The target is a protein of the low molecular weight phosphatase family from Ruficoccus, possibly a single domain of it. Its site combines helices and loops, with exposed aromatic side chains among charged ones.

Target sequence: MSERYILFVCTGNYYRSRFAEAVFNHGAQAEGLPWRAFSRGLFPGWVEDNSDLSPHTRAALATRGIPLHHTGSKRTQLTREDMERAAHTIVLKKTEHHPMMRKAFPELADQVEYWEVHDIDFADPAEALPEIEQLVQNLIEQLKRNPEGNFLRTGPSKA

Starting design, a minibinder of 64 residues: MRSRKEIWEEKNEVLVKIMDVAEENGYPFKDVLNEKVVEKYAKKNPELKKLLKRFHELKEELRQ

Folding the sequences together gives this model.
């Protein structure tokens, strides 16, 4: 019984990474995979909202019947130790997060996987969360085929 | 005229510039993670003060 961890990262650990974490954990559990996820934010301390989870994420999870216990209770700061503990780190929007990663973790910034997910504050909210869900489902399907998770940090054909 | 996306993109760019200014002044990165600590530094650093003000202005625009 050796569970391995996917780490999802966004800026605030309030919305996108929390949704990805919950969808992954719920789906991975349903598939019996030895994989779990946790999530972190690059700047969670700069989010002034008093809630610990975006109403958009809460509503989207409820609509999908995904219990909230699949994500953490509060916004949590990304550390180097988190990325060392995770078997694979996925940072949700390269154009937003790569500059932040380069400043915060210069040795690791080009060693993690980047997705390019729209922020729902600026795009159609219906597209942003379904996009994250589809990407997470693709990851689950990949892990079903390769349960040991042979991640290459930047996957040579990922484009 | 500006879209919410453009405002949000500028806000994130300002945050990165805050990190740049903090690095230039030798402030520990752990302190940049805490906005209250950055506010203290900003009292002695006009560039940082201007960036912090801009960051809050952009946040306020997004709430509209």
């Amino acid at each position: 019984m050796s569970e391995r961890y996917i780490l999802f990262v966004c800026t605030g650990n309030y919305y996108r990474s929390r949704f990805a974490e919950a969808v992954f954990n719920h789906g991975a559990q349903a598939e019996g995979l030895p994989w779990r996820a946790f999530s972190r934010g690059l700047f969670p301390g700069w989010v002034e909202d008093n809630s610990d989870l975006s109403p958009h994420t809460r509503a989207a999870l409820a609509t999908r019947g995904i219990p909230l216990h699949h994500t953490g209770s509060k916004r949590t700061q990304l550390t180097r130790e988190d990325m060392e503990r995770a078997a694979h780190t996925i940072v949700l929007k390269k154009t937003e997060h790569h500059p932040m990663m380069r400043k915060a973790f210069p040795e690791l910034a080009d060693q993690v996987e980047y997705w390019e997910v729209h922020d729902i504050d600026f795009a159609d909210p219906a597209e942003a969360l379904p996009e994250i869900e589809q990407l997470v489902q693709n990851l689950i399907e990949q892990l079903k085929r390769n349960p040991e998770g042979n991640f290459l940090r930047t996957g040579p054909s990922k484009a | 005229m500006r879209s919410r996306k453009e405002i949000w993109e500028e806000k994130n760019e300002v945050l990165v510039k805050i990190m740049d200014v903090a690095e230039e002044n030798g402030y520990p990165f752990k302190d940049v993670l805490n906005e209250k600590v950055v506010e203290k530094y900003a009292k002695k650093n006009p560039e940082l003060k201007k960036l912090l003000k801009r960051f809050h202005e952009l946040k306020e625009e997004l709430r509209q």

At the start, the target's W46 was surrounded by side chains from across the binder. The binder's first helix ran past target residues F122, E96, M100 and K103, its second met F43 and Q77, and its fourth reached E48. Nothing here was measured; all structures and outcomes are computed predictions.

The first round tried V32I with E35D, and predicted binding was about unchanged. In the second helix, I32 kept the backbone hydrogen bond to the target's W46 and added contact with its F43. In the third, the shorter D35 still lay against W46. These conservative substitutions were dropped, and the starting design remained the reference, the best design so far, on which each round was built.

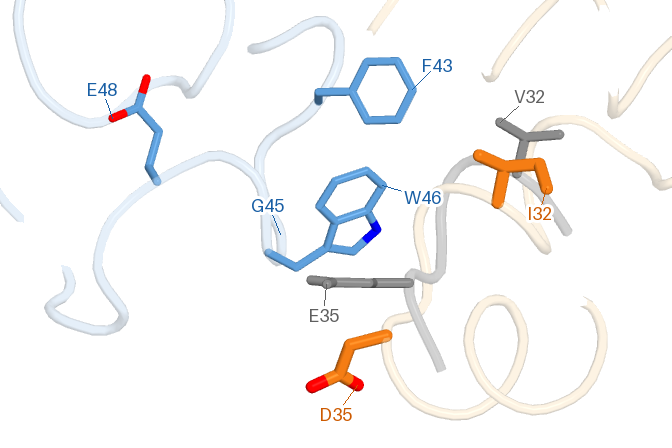
V32I and E35D near target F43, G45, W46 and E48, with old side chains in gray, new ones in orange and target residues in blue. Here and below, any dashes link polar atoms that lie close in one sampled model; some don't hold up in repeat predictions, and the text doesn't count them.

For V32H with E35Y, the prediction was weaker binding than the reference. Both original residues had touched the target's W46, but the variant could not be placed reliably, so there were no new contacts to explain the loss.

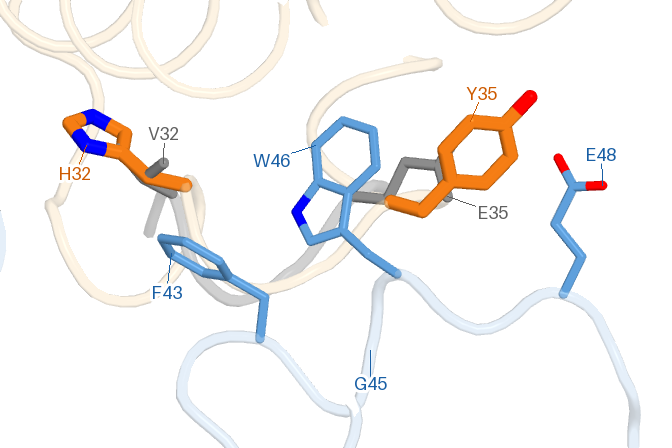
V32H and E35Y beside target F43, G45, W46 and E48.

With F29D and F55Y included, the binder was expected to underperform the reference. F29 had rested on the target's A104, and F55, in the fourth helix, on its W46. No dependable complex emerged, though adding a charge and a hydroxyl at hydrophobic contacts is a plausible cause.

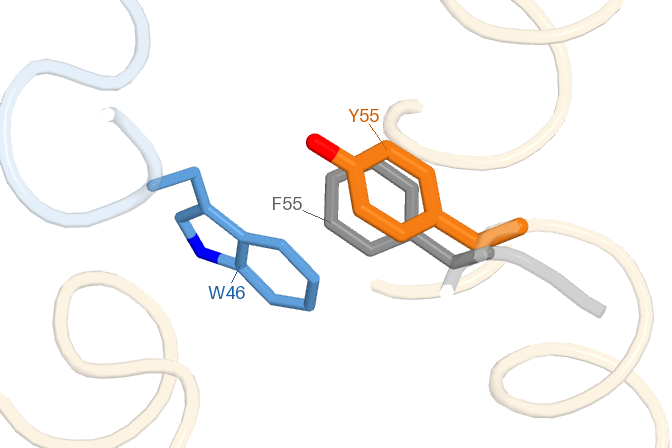
F55Y beside the target's W46.

Introduced together, L33A and E35Y produced a large predicted gain in binding. L33 had leaned on the target's F43 and Q77; A33 kept Q77 and formed a backbone-to-backbone hydrogen bond with target G45. Y35 offered target W46 a ring in place of an acid, and the binder's F29 gained contact with target L42, Q77 and F105. The small alanine may have let the backbones approach while tyrosine improved the packing, but their contributions could not be separated. This became the reference.

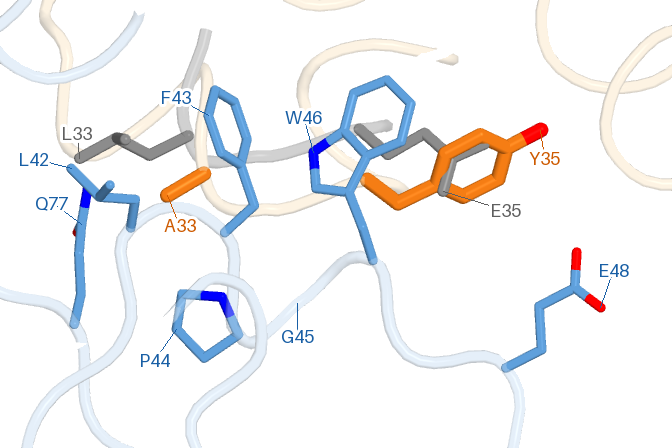
L33A and E35Y with the target's L42 to W46 stretch, E48 and Q77.

The next round paired M19Y with A33L, and predicted binding fell sharply. In the first helix, M19 had nestled among target F43, M100, K103 and A104, while A33 had bonded to target G45. Both replacements were bulkier, so crowding is possible, but the model gave no trustworthy arrangement to confirm it.

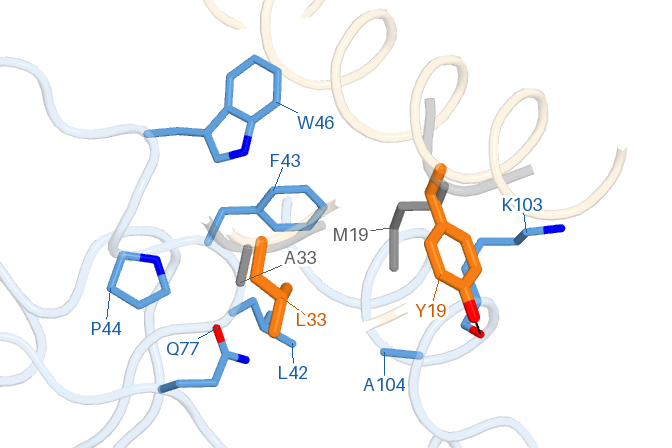
M19Y and A33L among target residues including F43, W46, Q77, K103 and A104.

For L15F with Y35F, computed binding was much weaker than the reference. F15 retained leucine's contacts with target F43 and W46 and reached M100, while F35 stayed on W46 and made a backbone hydrogen bond to G45. However, the binder's N12 and M19 lost target M100, and its V16 lost target P99. A ring at 15 may have pushed the first helix away, although the missing hydroxyl at 35 could also have mattered.

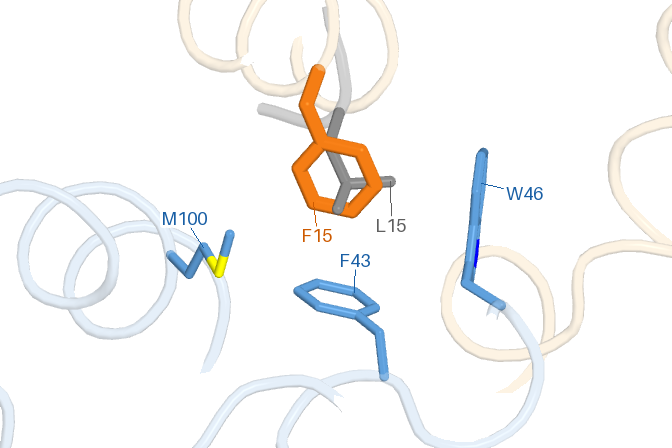
L15F beside target F43, W46 and M100.

Carrying N12S and A33L, the binder was predicted to bind less well than the reference. N12 had lain against target E96 and M100, whereas the shorter serine only grazed E96. L33 regained target F43 but gave up the G45 hydrogen bond, and the binder's F29 lost target L42, Q77 and F105. That reversal suggested that those contacts had depended on making room at 33.

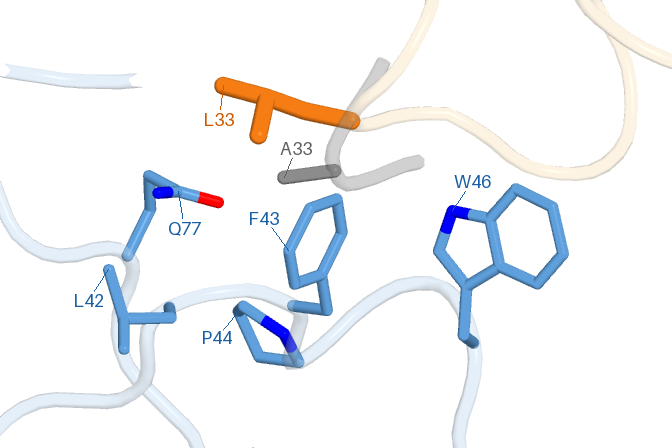
A33L with target L42, F43, P44, W46 and Q77.

Put into the reference, W8Y and F29M produced a gain in predicted binding. In the first helix, W8 had rested on target D121 and F122. Y8 kept F122 and hydrogen-bonded to target R16 and E96, as suits a ring tipped with a hydroxyl. M29 held only target A104 from phenylalanine's broad patch, while the backbone bond to target Q77 passed to the binder's K30. The new polar bonds may have outweighed the lost packing. Both substitutions were carried forward.

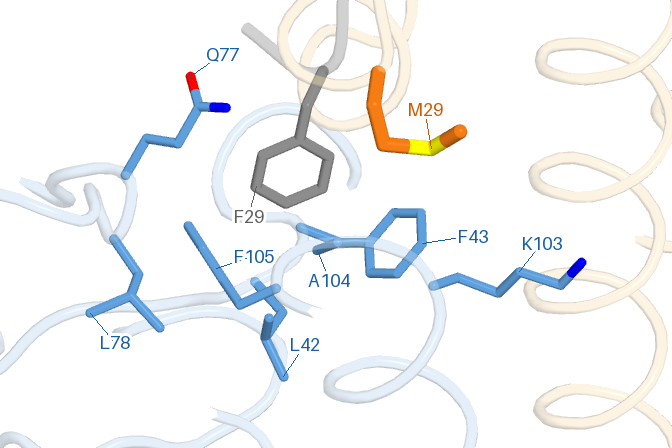
F29M among target residues including L42, F43, Q77, A104 and F105.

R4E and V38L came next, and the prediction was much weaker binding. Position 4 only skimmed the target loop around A123 before and after, and position 38, in the third helix, stayed on target W46. Elsewhere, the binder's K30 lost its bond to target Q77, and target E48 lost a salt bridge with binder R63 while gaining a like-charged neighbor in binder E60. The larger leucine may have shifted the helices, or the new acid may have been unwelcome near target D121.

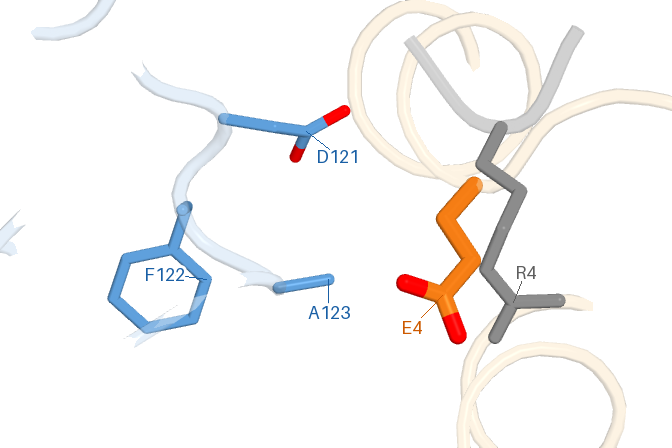
R4E near target D121, F122 and A123.

For K5Y with Y35W, modelled binding was far below the reference. Position 5 moved from the target's F122 to its I120, and W35 remained against target W46. Binder M29 lost target A104 and binder R63 lost its bridge to E48, suggesting that the larger rings disturbed the fit well beyond their own surroundings.

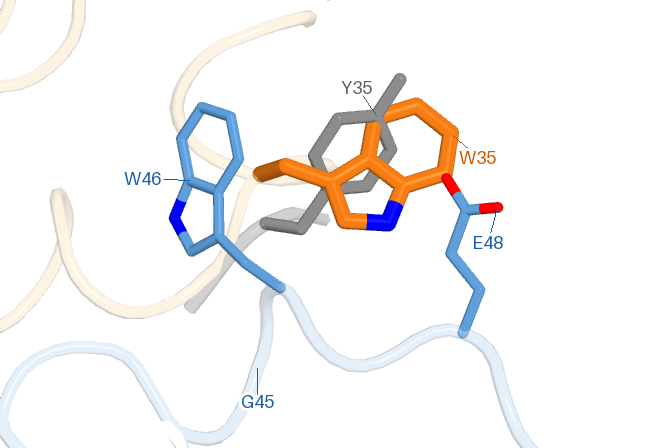
Y35W beside target G45, W46 and E48.

With A33N and Y35W in place, the binder was expected to fall far short of the reference. N33 kept alanine's contacts, added target F43 and P44, and made further hydrogen bonds to G45 and W46. W35 still met target W46, while binder K30 lost its bond to Q77. The contacts did not readily explain so large a loss, though burying a polar amide or fitting a larger ring can be costly.

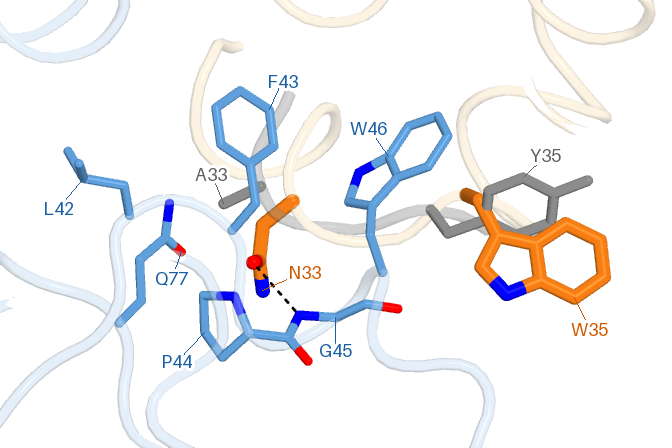
A33N and Y35W with the target's L42 to W46 stretch and Q77.

Introducing M19Q and K59R brought a predicted gain in binding. Q19, similar in length to methionine, let go of target A104 but stayed against F43, M100 and K103, and its amide hydrogen-bonded to the M100 backbone. In the fourth helix, R59 preserved lysine's salt bridge with target E48, lay along that residue and bonded to the backbone of target W46. Either new bond to the target's main chain may have helped, and the pair joined the reference.

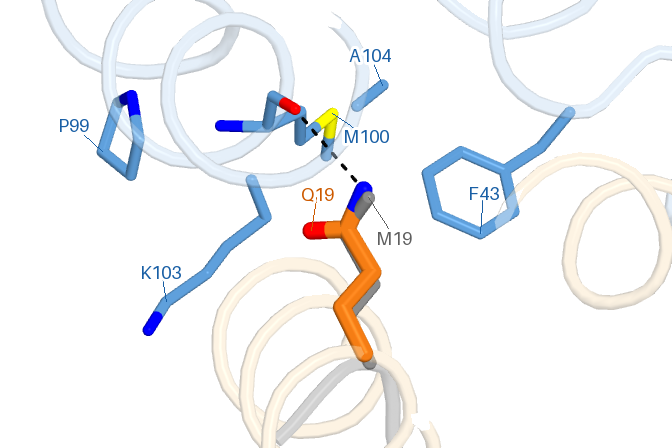
M19Q among target F43, P99, M100, K103 and A104.

The following round combined N12K with I18Y, and predicted binding dropped steeply. N12 had sat against target E96 and M100, and I18 against target W46. Lysine might seem a natural partner for E96, but the variant had no reliable placement. One or both larger side chains may not have fitted.

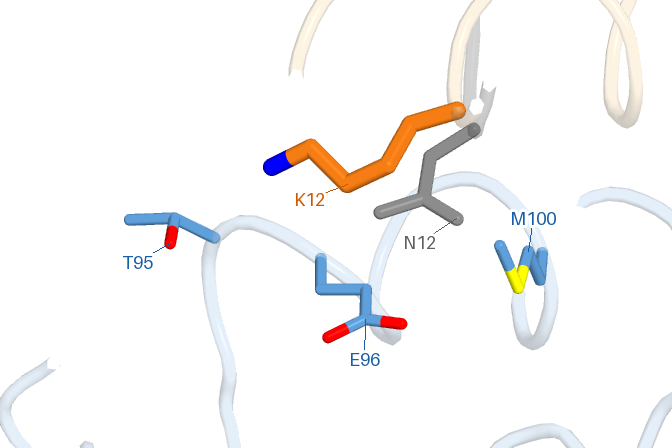
N12K near target T95, E96 and M100.

For L15I with E23M, the computed result was far weaker binding than the reference. I15 kept target F43 and M100 but lost W46, and M23 replaced a salt bridge to target K103 with simple packing. Isoleucine branches closer to the backbone than leucine, a shape that may have kept it from reaching the tryptophan.

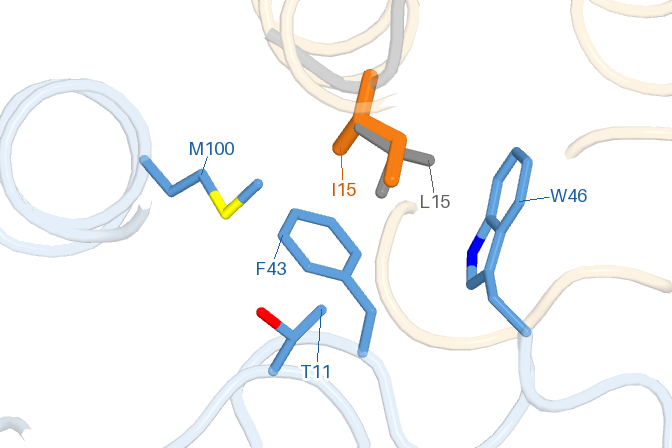
L15I with target T11, F43, W46 and M100.

With E23Q and R63M included, the binder was predicted to track the reference closely. Q23 only brushed target K103, and M63 had no lasting contact with the target. The salt bridges to K103 and E48 were both gone, which suggested that neither was essential. The reference stayed as it was.

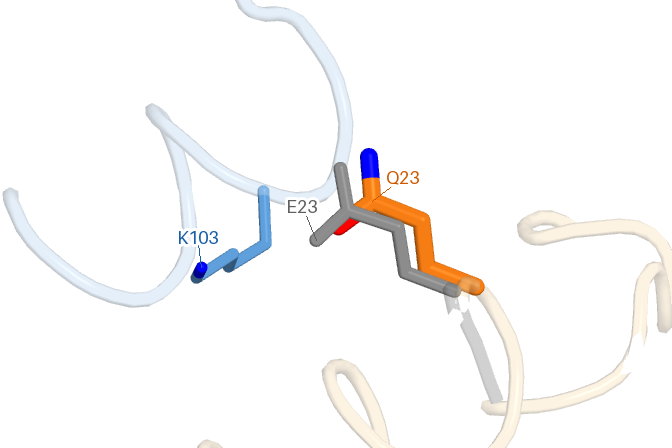
E23Q beside the target's K103.

Introduced into the reference, E23R and R63Y produced essentially no net change in predicted binding. The same salt bridges gave way to a hydrogen bond from R23 to the target's K103 backbone and contact between Y63 and target F122. Binder V16 and D20 settled against K103, while binder M29 lost target A104. These exchanges apparently balanced, and neither substitution was kept.

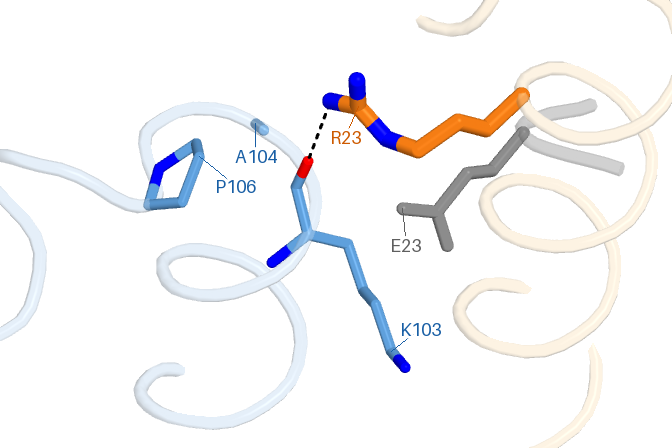
E23R near target K103, A104 and P106.

Another round tried K5E with E23S, and predicted binding stayed about level. Like the lysine before it, E5 only grazed target I120. S23 made no stable contact, although binder V16 and D20 again closed in on target K103. The reference was retained. This tolerance at 23 pointed to L15I as the likelier cause of the earlier loss with E23M.

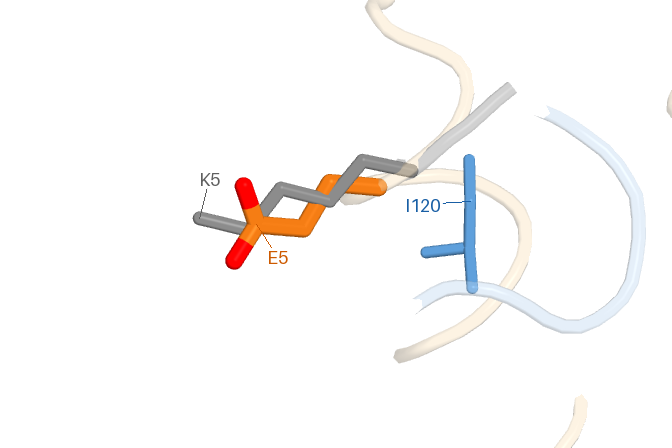
K5E beside the target's I120.

The best design overall carried W8Y, M19Q, F29M, L33A, E35Y and K59R. Its interface was confidently modelled, and it was predicted to bind far better than the start.

Final sequence: MRSRKEIYEEKNEVLVKIQDVAEENGYPMKDVANYKVVEKYAKKNPELKKLLKRFHELREELRQ

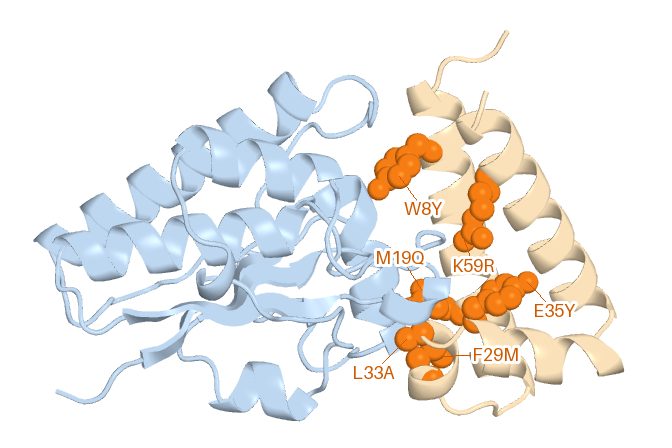
The final complex, with the target in pale blue, the binder in pale orange and side chains that differ from the start as orange spheres.

For this target, the predictions favored enclosing its W46 with hydrophobic and aromatic binder side chains: L15, I18, Y35, V38, L52 and F55. Beside that pocket, they favored a small alanine at binder position 33, with the second helix's backbone bonded to target G45, W46 and Q77. Around it, they favored residues that both pack and hydrogen-bond: tyrosine at 8 for target R16, E96 and F122, glutamine at 19 for M100, and arginine at 59 for W46 and E48. Binder positions 23 and 63 accepted varied chemistry despite their salt bridges.

Because substitutions came in pairs, these individual preferences remain inferences. On that basis, the predictions argued against reshaping the binder's L15, replacing its N12 or Y35, putting an acid at 29, or adding bulk at 18, 19, 33 or 38. Extra contacts at one residue were a poor guide when the rest of the interface lost its fit.